The target was a response regulator, a kind of signalling protein, represented here by its CheY-like receiver domain without the winged-helix DNA-binding domain. The site, approached by a nanobody, spanned a beta strand and the helices and loops around it.

Target sequence: MATILIIDDSPTDVRVFTTLLERAGHQVVAVSSAEEGIERVRTDMPNLVIMDVIMPGMNGFQATRTLTRDPKTQNVPIVMITTKSMETDRVWGLRQGARAFITKPVNEKELLACINELLPSEK

Starting nanobody: QVQLVESGGGLVQPGGSLRLSCAASGFTGTVIASSWVRQAPGEGFEWVSSIDSDGTIYDGDSAKGRFTTSRDDAKNTLYLQMSNLQPEDTGVYYCATLLRITESLWLTSWGQGTQVTVSS

Predicted structure:
């Protein structure tokens, strides 16, 4: 079991991800903006972040860079989830420090396997 | 499971050169890109350079004119040739590989890093 923060401005996506992750036994917290998400990571230090790419204001790439350039938060793994992404978008996310990219619609088995690989060795 | 092992770091004087290696094994999926990333003491990660699967190299500001990224496919090894090193280049250097596991799932795997110290 782990604490997972979702940063996504879509109520539908948040509901889908929350349902999948809670069914798998994880605790889920969700916020709807990159700015709130960054503050929440700094205070709560979740085990993993699910990061939407397209959001009003600061986008998911910018938020990922902010978290990975901060020594206090840099080790929190970030999984970016997006409706469609080009290979160049995924390479750009690597440059920002994202640990994984998943294309929507999300396959439950793939999401859970990805999260398990990225979580700290203590399950 | 991919394993990435960096080597070649060490202590060097300003103006010196080092060649870093990243040996890779256990690939699952398709390698899309490989990158060098560094972390200075007390700071977060900074992207240095990357090379994609077709050999195209993308350099970050820190690599401009001084660092050369290359790959030896026969040895599954990524290289970073660093020249004219300065104290600001001090840090831990990591290799990171972006893998396509399935059409919808791409992962980045990181090595444990190698220390580069530039000091007189």
């Amino acid at each position: 079991m782990a604490t997972i923060l979702i940063i996504d401005d879509s109520p539908t996506d948040v509901r889908v991800f929350t349902t999948l992750l809670e069914r798998a036994g994880h605790q889920v917290v969700a916020v709807s903006s990159a700015e709130e998400g960054i503050e929440r990571v700094r205070t709560d230090m979740p085990n993993l972040v699910i990061m939407d790419v397209i959001m009003p204001g600061m986008n998911g790439f910018q938020a990922t860079r902010t978290l990975t350039r901060d020594p206090k938060t840099q080790n929190v793994p970030i999984v970016m989830i997006t409706t469609k992404s080009m290979e160049t978008d995924r390479v750009w996310g690597l440059r920002q420090g994202a640990r994984a990219f998943i294309t929507k619609p999300v396959n439950e088995k793939e999401l859970l396997a990805c999260i398990n690989e990225l979580l700290p060795s203590e399950k | 499971q991919v394993q990435l092992v960096e080597s070649g770091g060490g202590l060097v004087q300003p103006g010196g050169s080092l060649r870093l290696s990243c040996a890779a094994s256990g690939f699952t999926g398709t390698v899309i890109a490989s990158s060098w990333v560094r972390q200075a003491p007390g700071e977060g990660f900074e992207w240095v350079s990357s090379i994609d699967s077709d050999g195209t190299i993308y350099d970050g500001d820190s690599a401009k004119g001084r660092f050369t990224t290359s790959r030896d496919d026969a040895k599954n090894t990524l290289y970073l040739q660093m020249s004219n090193l300065q104290p600001e280049d001090t840090g831990v250097y990591y290799c990171a590989t972006l893998l396509r596991i399935t059409e919808s799932l791409w992962l980045t795997s990181w090595g444990q890093g190698t220390q580069v110290t530039v000091s007189s």

All structures and binding changes were computed predictions, not measurements. Residues are numbered sequentially along each chain, not by an antibody scheme.

## Leu98 to Asp, Leu105 to Glu

Replacing Leu98 with Asp and Leu105 with Glu, both in the binder's CDR3 loop, appeared to impair predicted binding. Leu98 had rested against the target's Arg90 and Val91, and Leu105 against its Ile102, Glu110 and Cys114. The variant could not be placed reliably, perhaps because burying acids is costly, especially beside a target glutamate.

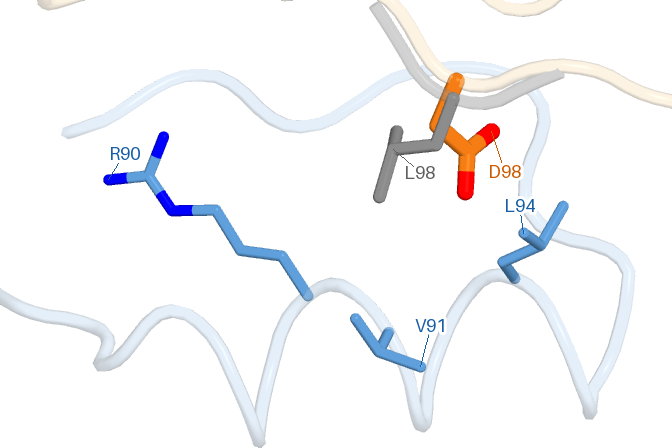
Leu98 to Asp, overlaid on the parent's pose, with the old side chain gray, the new one orange, and target Arg90, Val91 and Leu94 blue. Here and below, any dashes link polar atoms that lie close in one sampled model; the text counts only contacts that most of the models share.

## Leu98 to Trp, Thr108 to Leu

Relative to the parent sequence, Leu98 to Trp with Thr108 to Leu weakened the modelled association. In CDR3, Thr108 had touched target Leu94 and Arg99 and hydrogen-bonded to the target backbone at Ala98 and Arg99. Both replacements added bulk, so crowding was plausible, but no dependable pose emerged to show it.

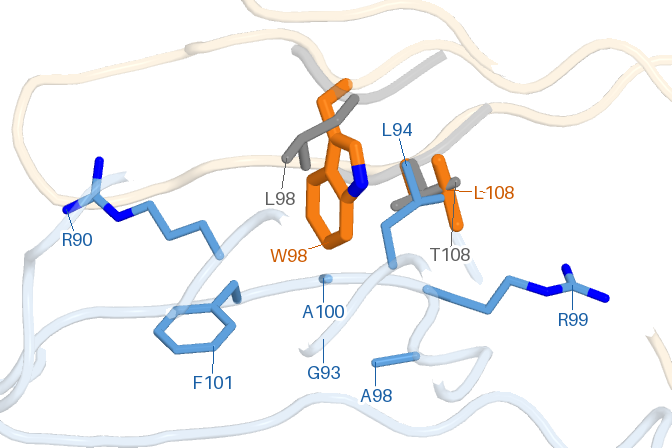
Leu98 to Trp and Thr108 to Leu, near target Arg90, Leu94 and Arg99.

## Ala33 to Tyr, Leu107 to Ala

Ala33 to Tyr with Leu107 to Ala was predicted to make a worse binder. Ala33, in CDR1, had met target Val91, while Leu107, in CDR3, had met target Ala100. The variant's placement was uncertain, and either the added ring or the shortened side chain could have spoiled the fit.

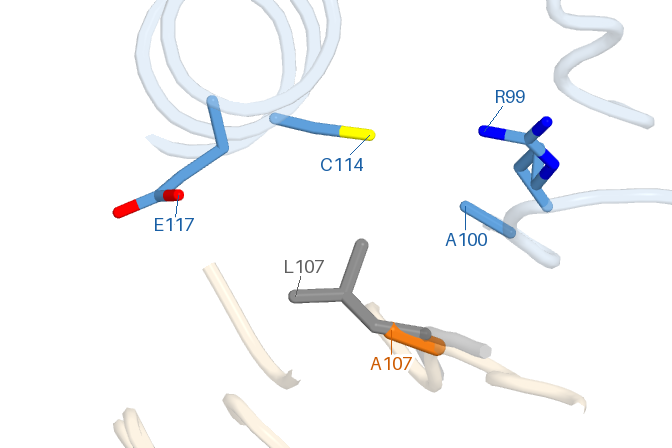
Leu107 to Ala, with target Arg99, Ala100, Cys114 and Glu117.

## Leu105 to Asp, Trp106 to Gln

Leu105 to Asp with Trp106 to Gln weakened computed binding. In CDR3, Trp106 had leaned on target Glu87 and Arg90, its backbone bonded to the target strand at Phe101. No clear binding mode remained, suggesting that at least one of these neighbours needed its nonpolar surface.

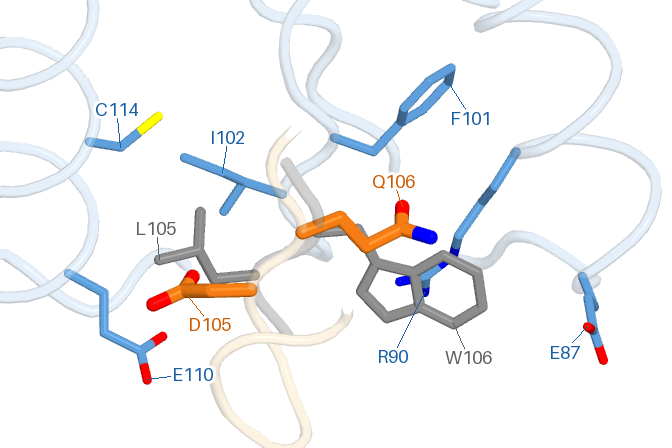
Leu105 to Asp and Trp106 to Gln, overlaid on the parent's pose, near target Arg90, Phe101 and Glu110.

## Thr102 to Asn

Thr102 to Asn appeared to have little effect on predicted binding, and the starting sequence remained the parent. Asparagine kept this CDR3 position's hydrogen bond to target Glu110 but lost threonine's packing against it, which apparently mattered little.

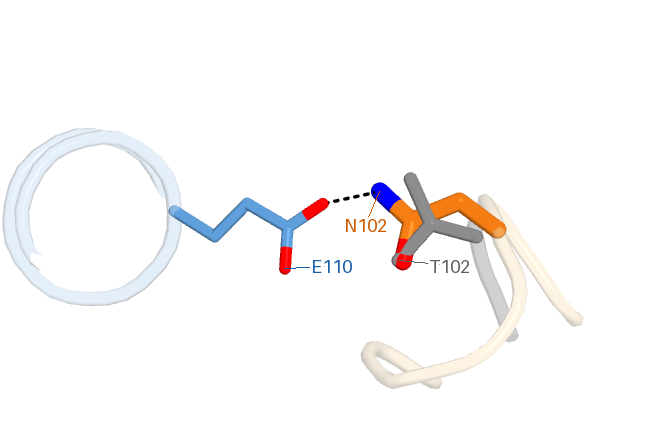
Thr102 to Asn beside target Glu110.

## Trp106 to Phe

Trp106 to Phe greatly strengthened the modelled association, and this variant became the parent sequence. The smaller ring left target Glu87 and lay against target Arg90 and Phe101, with the backbone bond intact. It may have fitted better between the arginine's long side chain and the target's own aromatic ring.

Elsewhere, binder Ser53 gained a hydrogen bond to target Glu87, although binder Asp52 and Asp54 also drew near that like charge.

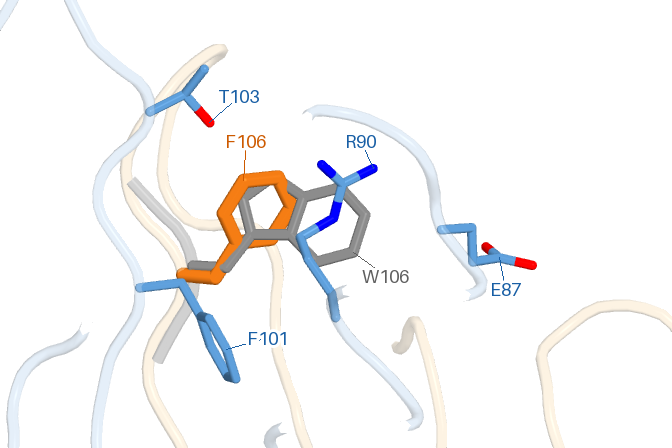
Trp106 to Phe, with target Glu87, Arg90, Phe101 and Thr103.

## Ser35 to Ile

Ser35 to Ile was predicted to make a much worse binder. This small CDR1 serine had sat against target Leu94. Isoleucine might seem a natural partner for leucine, but the variant had no convincing pose, hinting that there was too little room.

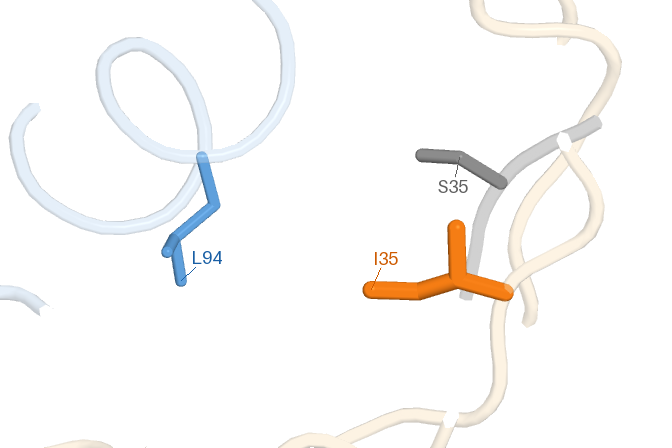
Ser35 to Ile beside target Leu94.

## Thr108 to Val

Thr108 to Val improved computed binding and was carried forward. Valine has nearly threonine's shape, with a methyl in place of the hydroxyl, and it kept the contacts with target Leu94 and Arg99, including the backbone bond to the latter. A fully nonpolar side chain probably suited the neighbouring leucine better. Binder Leu98 also reached that leucine, while binder Tyr58 and Leu107 lost their packing against target Arg95 and Ala100, respectively.

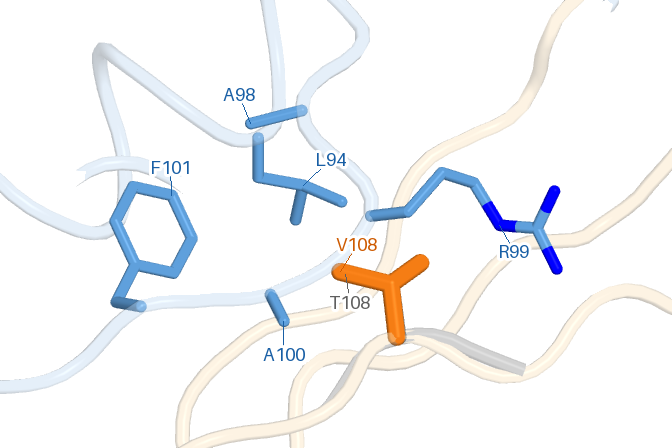
Thr108 to Val, near target Leu94, Arg99 and Phe101.

## Ser34 to Thr, Ser50 to Gly

Ser34 to Thr with Ser50 to Gly appeared to leave predicted binding about the same, and neither was kept. Ser34 in CDR1 had only grazed target Leu94, as Ser50 in CDR2 had grazed target Arg95. Neither replacement held a consistent contact, but there was probably little to lose.

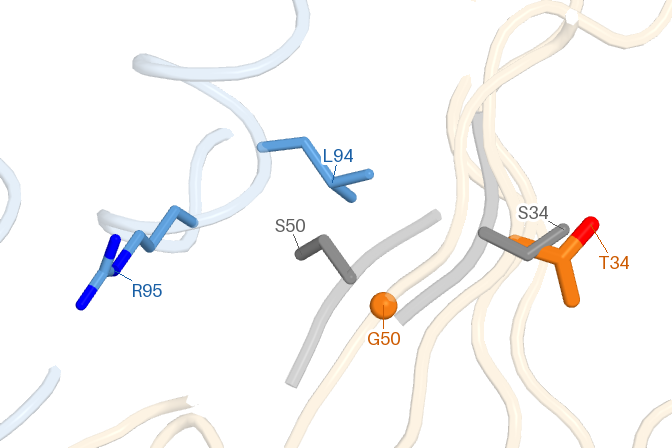
Ser34 to Thr and Ser50 to Gly, with target Leu94 and Arg95.

## Ser35 to Phe

Relative to the parent sequence, Ser35 to Phe sharply weakened the modelled association. With a ring replacing the serine next to target Leu94, the complex could not be modelled reliably. Together with the isoleucine result, this suggested that small size mattered more here than hydrophobicity.

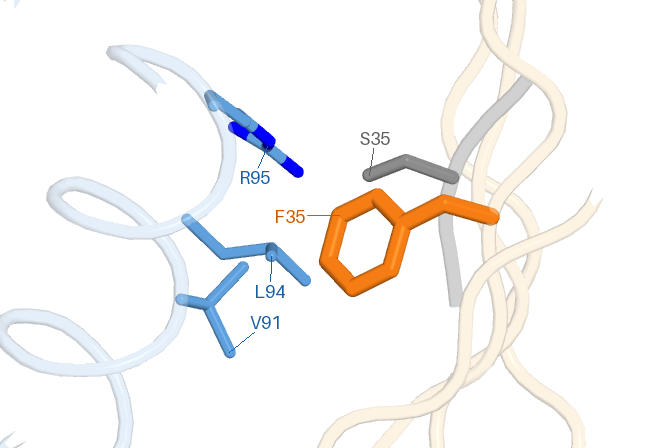
Ser35 to Phe, near target Val91, Leu94 and Arg95.

## Ser53 to Asn

Ser53 to Asn, in CDR2, was predicted to be roughly neutral and was not retained. Target Glu87 lost its hydrogen bond to this position and its contact with binder Ile32, but it was also no longer close to binder Asp52 and Asp54. Reduced repulsion may have offset the losses.

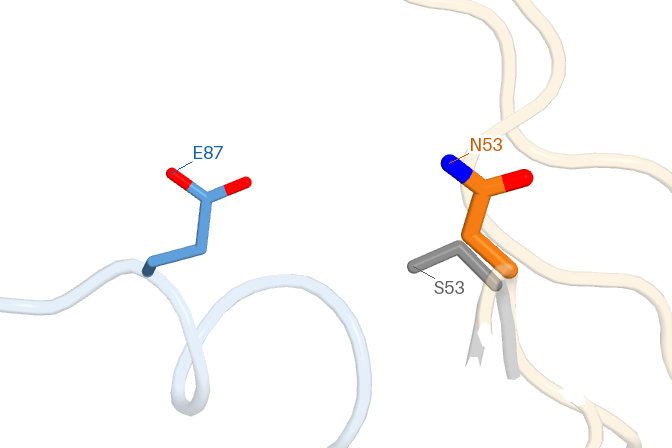
Ser53 to Asn, with target Glu87.

## Leu98 to Phe, Leu105 to Lys

Leu98 to Phe with Leu105 to Lys greatly weakened computed binding, leaving no trustworthy pose. Leu98 had nestled among target Arg90, Leu94 and Phe101, where a ring may have been too large. Lysine could in principle have paired with target Glu110, but it also brought charge to where leucine had covered target Ile102 and Cys114. Either replacement could have been responsible.

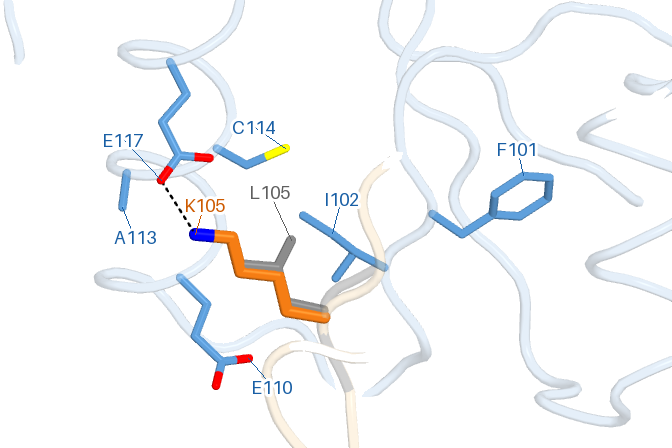
Leu105 to Lys, near target Ile102, Glu110 and Cys114.

## Tyr58 to Glu, Ser104 to Gly

Tyr58 to Glu with Ser104 to Gly appeared to improve predicted binding, and both entered the parent sequence. In CDR2, glutamate settled against target Arg95, which tyrosine had only brushed, plausibly helped by their opposite charges. In CDR3, glycine preserved the backbone pairing with target Thr103 and bonded to target Glu110, serine's former partner, through its backbone.

Binder Glu103 also gained a salt bridge to target Lys84, and binder Ser50 a hydrogen bond to target Arg95, while binder Ser53 lost its bond to target Glu87. Neither replacement was tested alone, so the credit could not be divided.

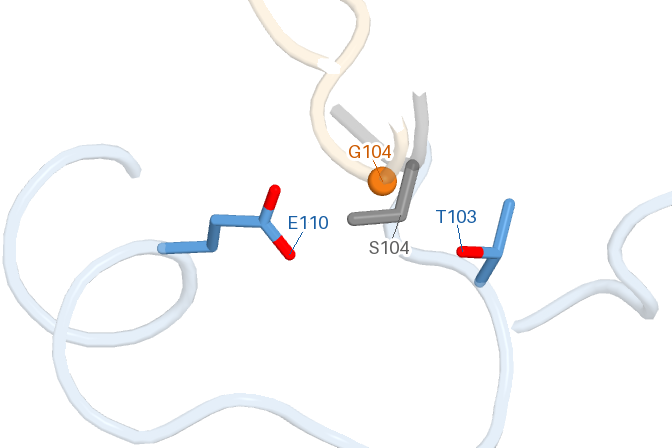
Ser104 to Gly, with target Thr103 and Glu110.

## Leu105 to Met, Val108 to Tyr

Relative to the parent sequence, Leu105 to Met with Val108 to Tyr greatly weakened the modelled association. Methionine kept leucine's contacts with target Glu110 and Cys114. Tyrosine reached further than valine, touching target Gly93 and Phe101 among others and hydrogen-bonding to the backbone of target Arg90 and Leu94. The contacts did not readily explain the drop, though binder Leu98 left target Leu94 and binder Ser50 lost its bond to target Arg95, possibly signs of a strained fit.

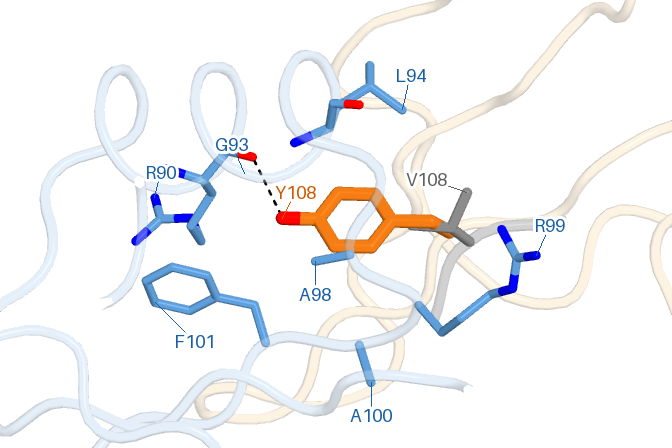
Val108 to Tyr, among target Arg90, Gly93, Leu94 and Phe101.

## Phe106 to Thr

Phe106 to Thr was predicted to make a worse binder. Threonine still touched target Arg90 and Phe101 and kept the backbone bond, while binder Leu98 shifted from target Leu94 to Val91. The short side chain probably filled the space less well than phenylalanine had.

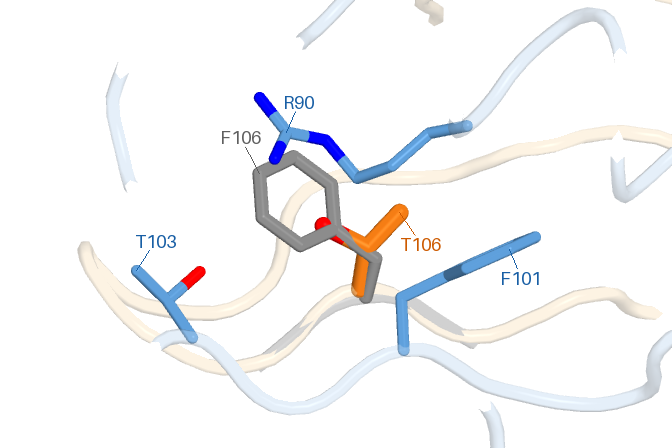
Phe106 to Thr, with target Arg90, Phe101 and Thr103.

## The resulting design

The best design combined Tyr58 to Glu, Ser104 to Gly, Trp106 to Phe and Thr108 to Val, and was predicted to bind far better than the start.

Final nanobody: QVQLVESGGGLVQPGGSLRLSCAASGFTGTVIASSWVRQAPGEGFEWVSSIDSDGTIEDGDSAKGRFTTSRDDAKNTLYLQMSNLQPEDTGVYYCATLLRITEGLFLVSWGQGTQVTVSS

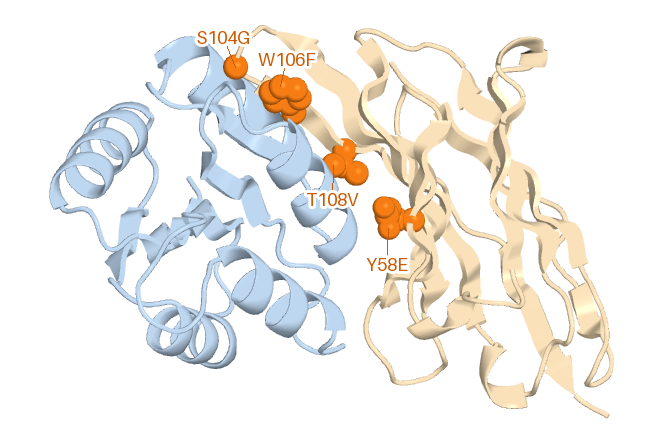
The final complex, with the target pale blue, the binder pale orange, and side chains that differ from the start as orange spheres.

## What the predictions favored

The predictions favored a CDR3 whose backbone, at positions 104, 106 and 108, paired with target Thr103, Phe101 and Arg99. Along it, phenylalanine did better than tryptophan or threonine at 106, and valine better than threonine at 108. Leucines at binder positions 98 and 105 supplied nonpolar packing, though they were only ever replaced alongside another residue. Glutamate at 58, facing target Arg95, was favored jointly with glycine at 104. The binder's framework added untested contacts through Gln39, Gly44, Phe45 and Trp47.

The modest replacements at binder positions 34, 50, 53 and 102 made little predicted difference. The clearest thing to avoid was a large hydrophobic side chain at 35. Paired replacements also argued, less directly, against charge at 98 or 105 and extra bulk at 98 or 108.